The target is D-ribose pyranase from Aeromonas salmonicida.

Target sequence: MKRGVLLNAPLSALVAQMGHTDEITVCDAGLPIPAGPERIDLALMAGTPNLQTVLKALLTDLVVEKVIMASEIKLISPDTHQALLDQIETHSLEQGKPIAIEYCLHEEFKTRSRQSKAIVRSGEITPYANLILCAGVAF

Starting nanobody (VHH), numbered sequentially along the chain: DVQLVESGGGVVQPGGSLRLSCVASGYTSSIYSMGWYRQAPGKEREKVAHILSSGKITYADSAKGRFTISRDESKNTVYLQMNSLRPEDTAAYYCRALDTSRGVDYWGQGTLVTVSS

A model of the two together, with the target as the first chain:
Amino acid sequence: MKRGVLLNAPLSALVAQMGHTDEITVCDAGLPIPAGPERIDLALMAGTPNLQTVLKALLTDLVVEKVIMASEIKLISPDTHQALLDQIETHSLEQGKPIAIEYCLHEEFKTRSRQSKAIVRSGEITPYANLILCAGVAF
Amino acid sequence: DVQLVESGGGVVQPGGSLRLSCVASGYTSSIYSMGWYRQAPGKEREKVAHILSSGKITYADSAKGRFTISRDESKNTVYLQMNSLRPEDTAAYYCRALDTSRGVDYWGQGTLVTVSS
């Protein structure tokens, strides 16, 4: 079997193919997914897997330089927002490079997600629990 | 522009204690989290302790049970209380602050801690 934390074959291939500034969207169960990006649907049932679990798996093998979230998450889903900040900050410490966090309106977030290499759908059901990961370099 | 100034380093005997302080000044409103790192001669810099923006604290295994990090946000100051010091704790100790709005970190100049009999 594959060694390490990330076992999912489509996600492993995605992470291995990420170049500098390439983007991945990780989304809740309800985010509209446009044509264009590869759709990777991990949602099994409501709540499973949650966004933080999917994010943990991706971050294990990915250098991230920037994260984009919809501004609405701050007010509407503050506990989820803070939990995602904790994950991003922890990853920044682990990878040894800082991560910028940007916010935009949810409508602009949806437009930006069209540029992603892939959109990974989780079973998350918390409003606005979506983020775009922008790949950095290990060197 | 953010500046970090450490203080509280010195020479102490094994089993002794020191308290390090780090004051952040300048445009500190965008700093999410702060922590302490150390570098012994000939070794890579390593995390000692860090406080996330949520207030959650992480410690290196070598620091657990002996060191305590705390933060006074009203003074933009982070502290490292070091107890039961050992010769292997001898290092330069650096304060770090993360500014996630700019995607940068800041480092202090360091304060020397020497634990020797």

All structures and binding outcomes here are computer predictions, not measurements.

## Variant 1: Leu98Tyr

The Leu98Tyr change is predicted to hurt binding badly. In the binder's CDR3, Leu98 only grazes target Ser92 and Leu93. Tyrosine instead rests against target Glu89, Pro98 and Ile99 and hydrogen bonds to the Ile99 backbone. The nanobody shifts and picks up contacts elsewhere, which suggests that the ring fits only by displacing a better arrangement. The starting design remains the current lead.

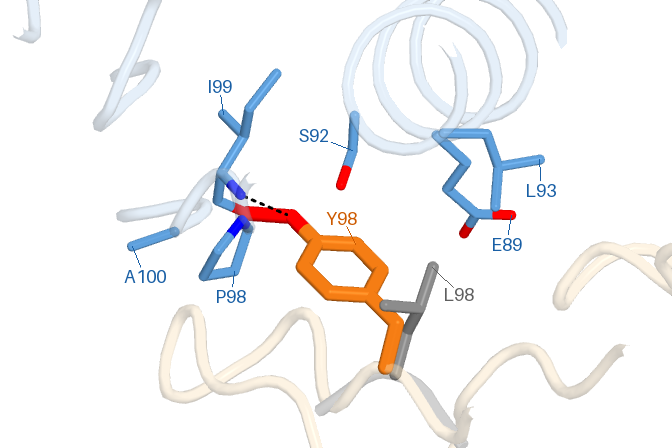
Leu98Tyr, with the old side chain gray, the new one orange, and target residues including Glu89, Pro98 and Ile99 blue. In every panel, a dashed line is a polar contact in that particular model; the discussion ignores those that don't recur across predictions.

## Variant 2: Ser33Lys

Introduce Ser33Lys and what you get is a steep decline in predicted binding. Ser33, in CDR1, lightly touches target Glu89, so a salt bridge might seem within reach. Yet the variant cannot be placed reliably on the target, perhaps because lysine is too long for the space.

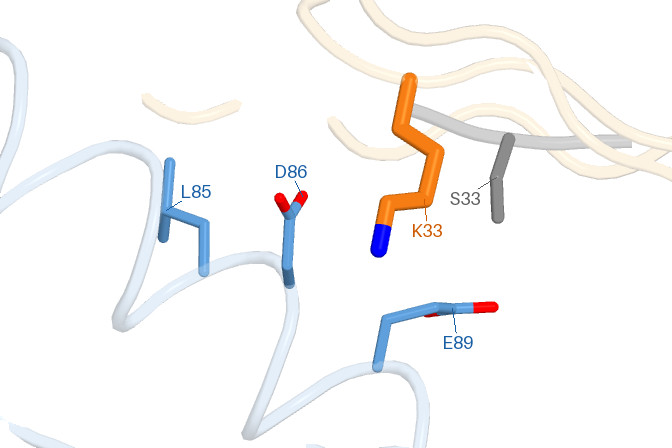
Ser33Lys with target Leu85, Asp86 and Glu89.

## Variant 3: Gly103Ser

The modelled interaction of the Gly103Ser variant loses much of its strength against the current lead. Gly103 of CDR3 skims target Pro98, Ile99 and Ala100. Serine presses against Ala100, and the backbone hydrogen bond between binder Thr100 and target Ile101 disappears. Even a small side chain may push the loop out of position.

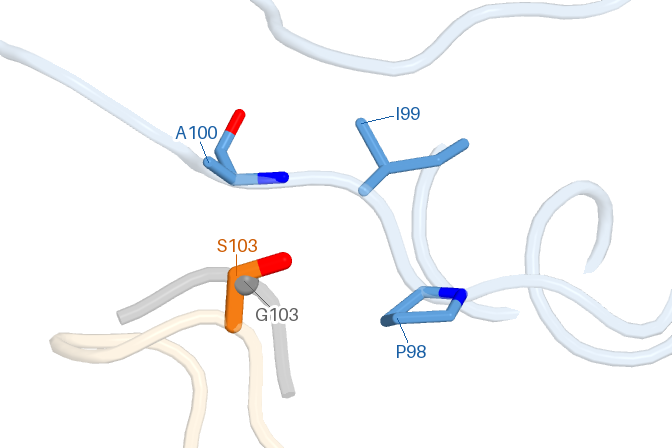
Gly103Ser with target Pro98, Ile99 and Ala100.

## Variant 4: Leu98Asp

What Leu98Asp produces is far weaker predicted binding. The binder's leucine lies at the edge of target Ser92 and Leu93, whereas aspartate yields no dependable binding arrangement. One plausible cost is taking a charged group out of water beside a nonpolar surface.

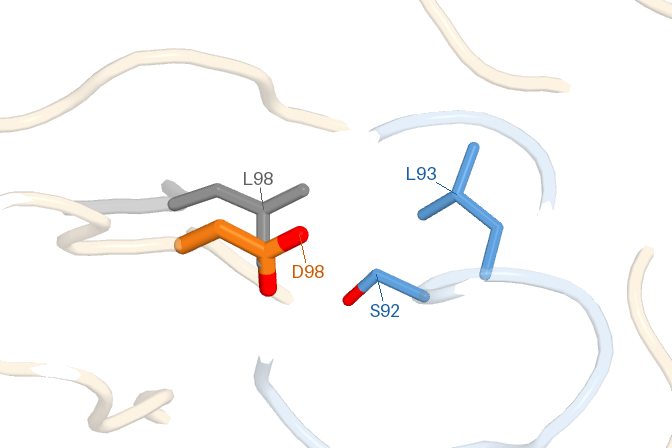
Leu98Asp with target Ser92 and Leu93.

## Variant 5: Leu98Phe/Asp105Gln

The Leu98Phe/Asp105Gln variant is expected to show weaker binding than the current lead. Phenylalanine makes fuller contact than leucine, covering target Ser92, Leu93 and Pro98. Further along CDR3, Gln105 stays peripheral, as aspartate was, near target Gly96 and Pro98. Binder Leu52 gains contact with target Glu89, but binder Thr100 loses its packing against target Ile101. Neither substitution can be blamed alone.

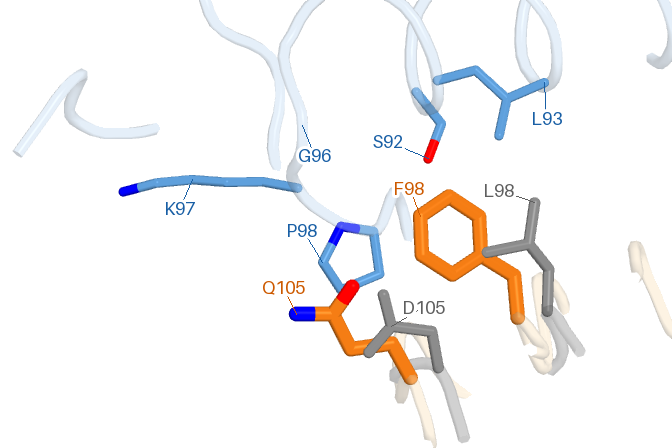
Leu98Phe/Asp105Gln with target Ser92, Leu93, Gly96 and Pro98.

## Variant 6: Ser33Gly/Leu98Pro

Per the model, Ser33Gly/Leu98Pro probably lowers affinity for the target. Glycine, like serine, only brushes target Glu89, while proline gives up leucine's light contacts. New interactions elsewhere, including a hydrogen bond from binder Arg96 to target Ser92, do not compensate. Both substitutions alter backbone flexibility, so either could disturb its loop.

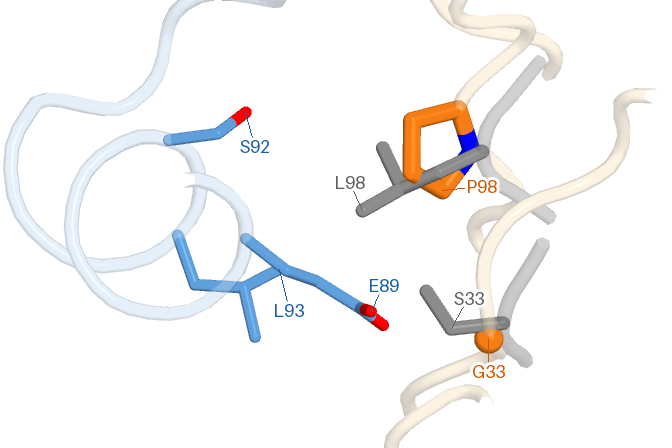
Ser33Gly/Leu98Pro with target Glu89, Ser92 and Leu93.

## Variant 7: Thr100Pro

The Thr100Pro change helps predicted binding. At this CDR3 position, both residues lie against target Ile101 and form a backbone hydrogen bond with it, so the contacts do not explain the gain. Proline may hold the loop in a shape suited to binding. This variant becomes the current lead.

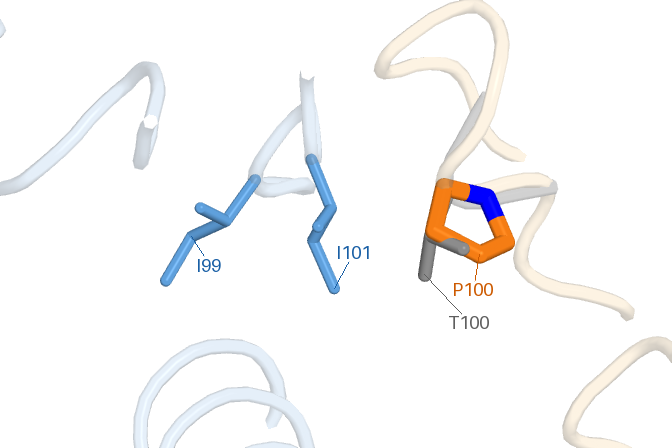
Thr100Pro with target Ile99 and Ile101.

## Variant 8: Ser54Gly

Introduce Ser54Gly and the result is an improvement in computed binding. Ser54 in CDR2 contacts target Gln82 and hydrogen bonds to Asp86, while glycine hardly reaches either. Elsewhere, binder Leu98 settles against target Pro98. Glycine may relax the CDR2 turn enough to outweigh a surface hydrogen bond, for which water competes anyway. Ser54Gly joins Thr100Pro in the current lead.

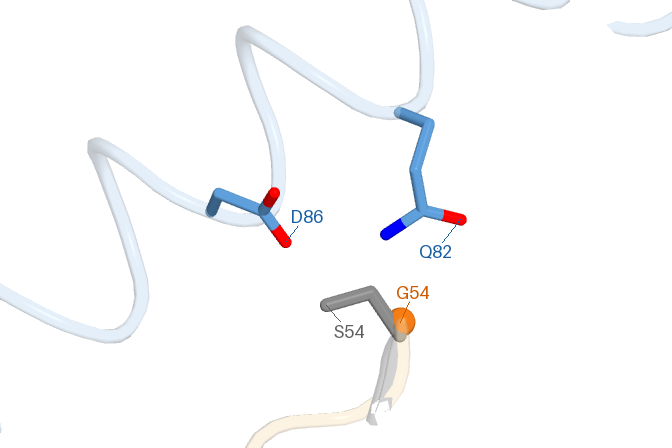
Ser54Gly with target Gln82 and Asp86.

## Variant 9: Tyr32Ile

The predicted interaction of the Tyr32Ile variant keeps roughly the strength of the current lead. Tyr32 in CDR1 lies against target Leu85, Glu89 and Ile101, whereas isoleucine makes no lasting contact. The ring apparently contributes less than its contacts suggest. The substitution is not kept.

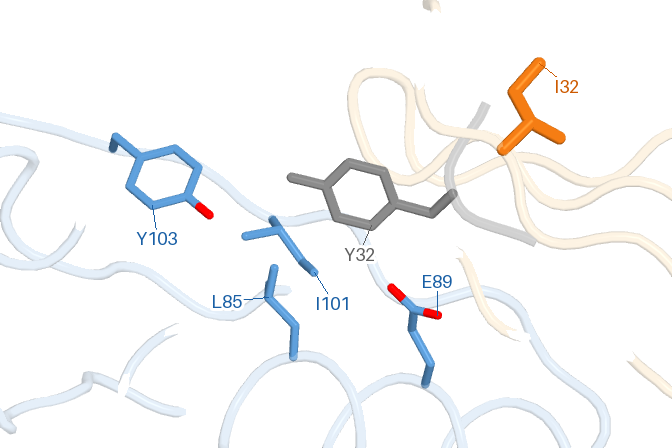
Tyr32Ile with target Leu85, Glu89, Ile101 and Tyr103.

## Variant 10: Gly103Tyr

Gly103Tyr produces much weaker modelled binding. The binder's glycine sits just beside target Pro98, Ile99 and Ala100, and with tyrosine no convincing complex emerges. As with serine here, lack of room is a likely cause.

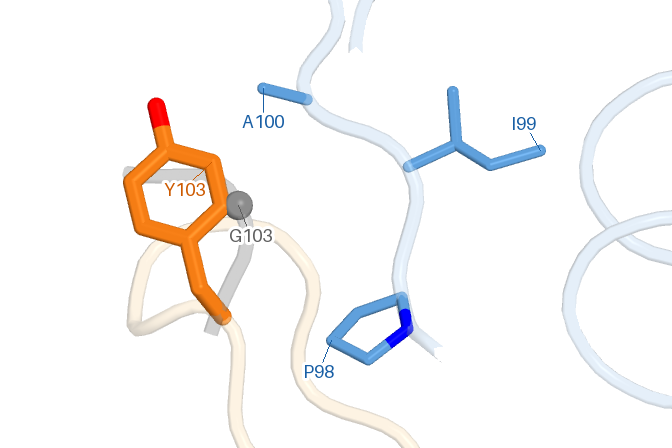
Gly103Tyr with target Pro98, Ile99 and Ala100.

## Variant 11: Arg96Phe/Pro100Arg

The Arg96Phe/Pro100Arg variant is expected to bind far more weakly than the current lead. In CDR3, Phe96 leans on target Leu93, which arginine only grazed. Binder Arg100 retains proline's contacts with target Ile101, and adds packing against Leu85 and a salt bridge to Glu89. These favorable-looking contacts do not explain the loss, and the two substitutions cannot be judged separately.

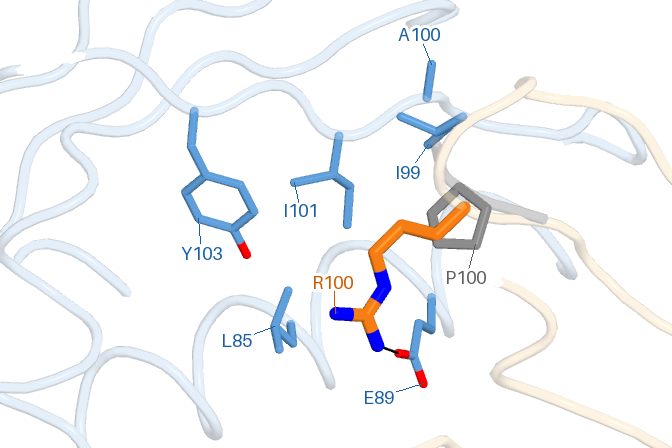
Pro100Arg with target Leu85, Glu89 and Ile101.

## Variant 12: Ser101Val

According to the model, Ser101Val probably reduces affinity. Ser101 in CDR3 has only glancing contact with target Ile101, and valine does little more, also brushing target Ala100. Binder Leu98 gains packing against target Leu93, so the contacts offer no clear cause. A branched, nonpolar side chain may suit this part of the loop poorly.

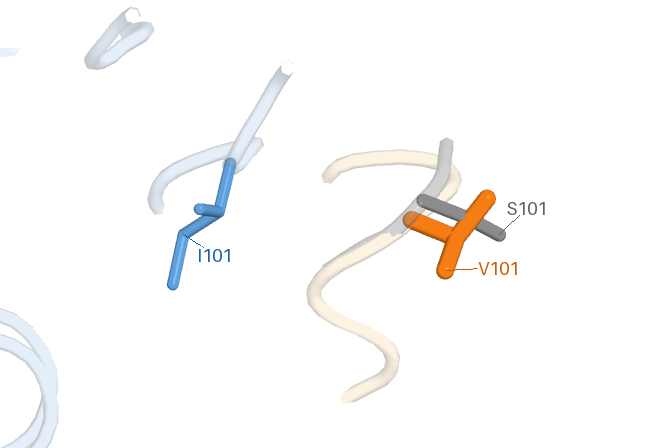
Ser101Val with target Ile101.

## Variant 13: Thr58Leu/Pro100Tyr

The Thr58Leu/Pro100Tyr change is predicted to help binding. Binder Tyr100 preserves the packing and backbone hydrogen bond with target Ile101 and also lies against Glu89, so it spans the target's strand and helix. In CDR2, Leu58 lightly touches target Thr90 and Leu93, where threonine grazed only Leu93. Binder Leu98 also closes onto Leu93. The aromatic ring is a plausible contributor, but neither substitution is tested alone. Both enter the current lead.

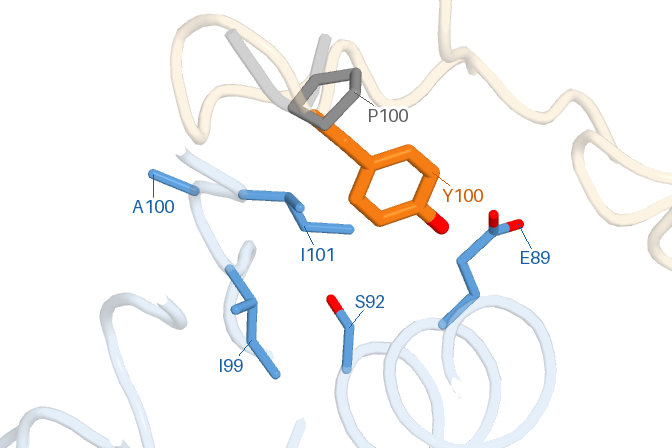
Pro100Tyr with target Glu89, Ser92 and Ile101.

## Variant 14: Lys56Arg

Introduce Lys56Arg and you get essentially no shift in predicted binding. Lys56 in CDR2 rests against target Asp86, and arginine forms a salt bridge with it. Both are positively charged, which may be why the exchange matters little. The current lead keeps lysine.

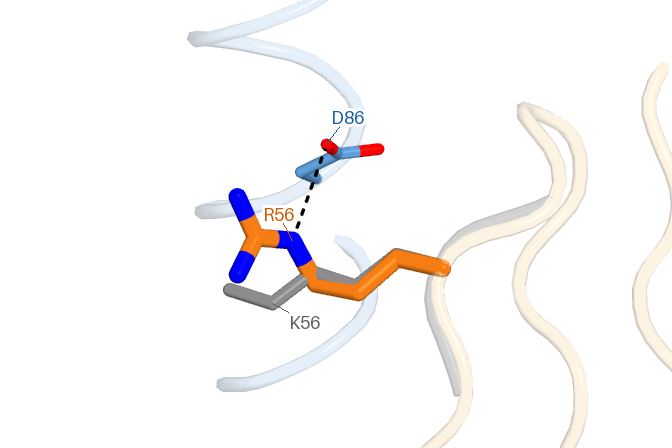
Lys56Arg with target Asp86.

## Variant 15: Gly103Leu/Asp105Met

The computed interaction of the Gly103Leu/Asp105Met variant loses strength against the current lead. Leucine presses on target Pro98 and Ala100, which glycine only skimmed. Methionine extends aspartate's contact with target Pro98 to Ser92, Leu93, Gly96 and Lys97. Although binder Ser33 and Arg96 gain hydrogen bonds, binder Tyr100 loses both its packing and its backbone bond with target Ile101. This echoes Gly103Ser, though either substitution could be responsible, and neither is kept.

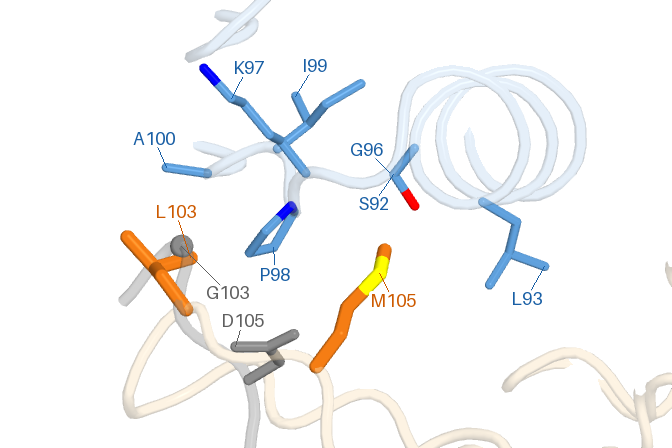
Gly103Leu/Asp105Met with target Ser92, Leu93, Gly96, Lys97, Pro98 and Ala100.

## The resulting design

The best design carries Ser54Gly/Thr58Leu/Thr100Tyr and is predicted to bind far better than the starting nanobody, with a confidently modelled interface.

Final sequence: DVQLVESGGGVVQPGGSLRLSCVASGYTSSIYSMGWYRQAPGKEREKVAHILSGGKILYADSAKGRFTISRDESKNTVYLQMNSLRPEDTAAYYCRALDYSRGVDYWGQGTLVTVSS

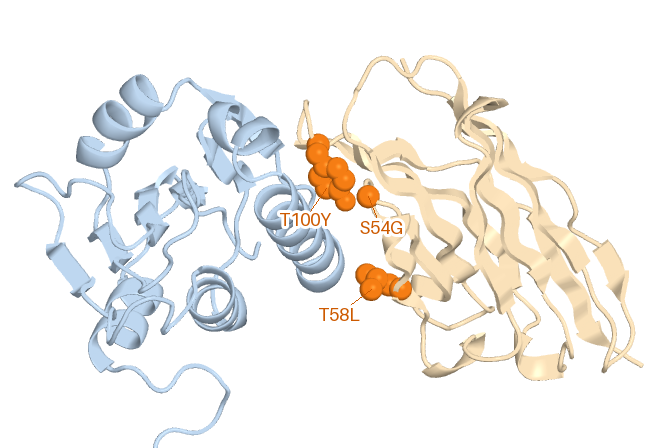
The whole final complex, with the target pale blue, the binder pale orange and the side chains that differ from the start as orange spheres.

## What the target favors

The predictions favor a binder that covers the target's helix at Asp86, Glu89 and Leu93 while also holding the neighboring loop and strand. On the helix, CDR2 supplies nonpolar Leu52 against target Asp86 and Glu89, hydrogen-bonding Ser53 at Glu89, and the ring of His50 against Leu93. Lysine and arginine serve about equally at binder position 56, opposite Asp86. Glycine is preferred to serine at 54, despite making less contact.

In CDR3, the backbone hydrogen bond from position 100 to target Ile101 appears worth protecting: every improved variant retains it, although it does not guarantee a gain. Proline improves on threonine there, and tyrosine, paired with Leu58, does better still. Binder Leu98 suits the nonpolar patch of target Leu93 and Pro98, with binder Asp105 also against Pro98. In CDR1, Ile31 meets target Tyr103, while binder Tyr32 tolerates replacement by isoleucine.

The predictions also favor keeping binder Gly103, Ser101 and Ser33. They argue against adding a side chain at 103, valine at 101, lysine at 33, tyrosine or aspartate at 98, and the Arg96Phe/Pro100Arg pair. Phenylalanine and proline at 98 fare poorly too, though each is tested only alongside another substitution. Extra contacts seem a poor trade when they shift the nanobody or loosen its hold on target Ile101.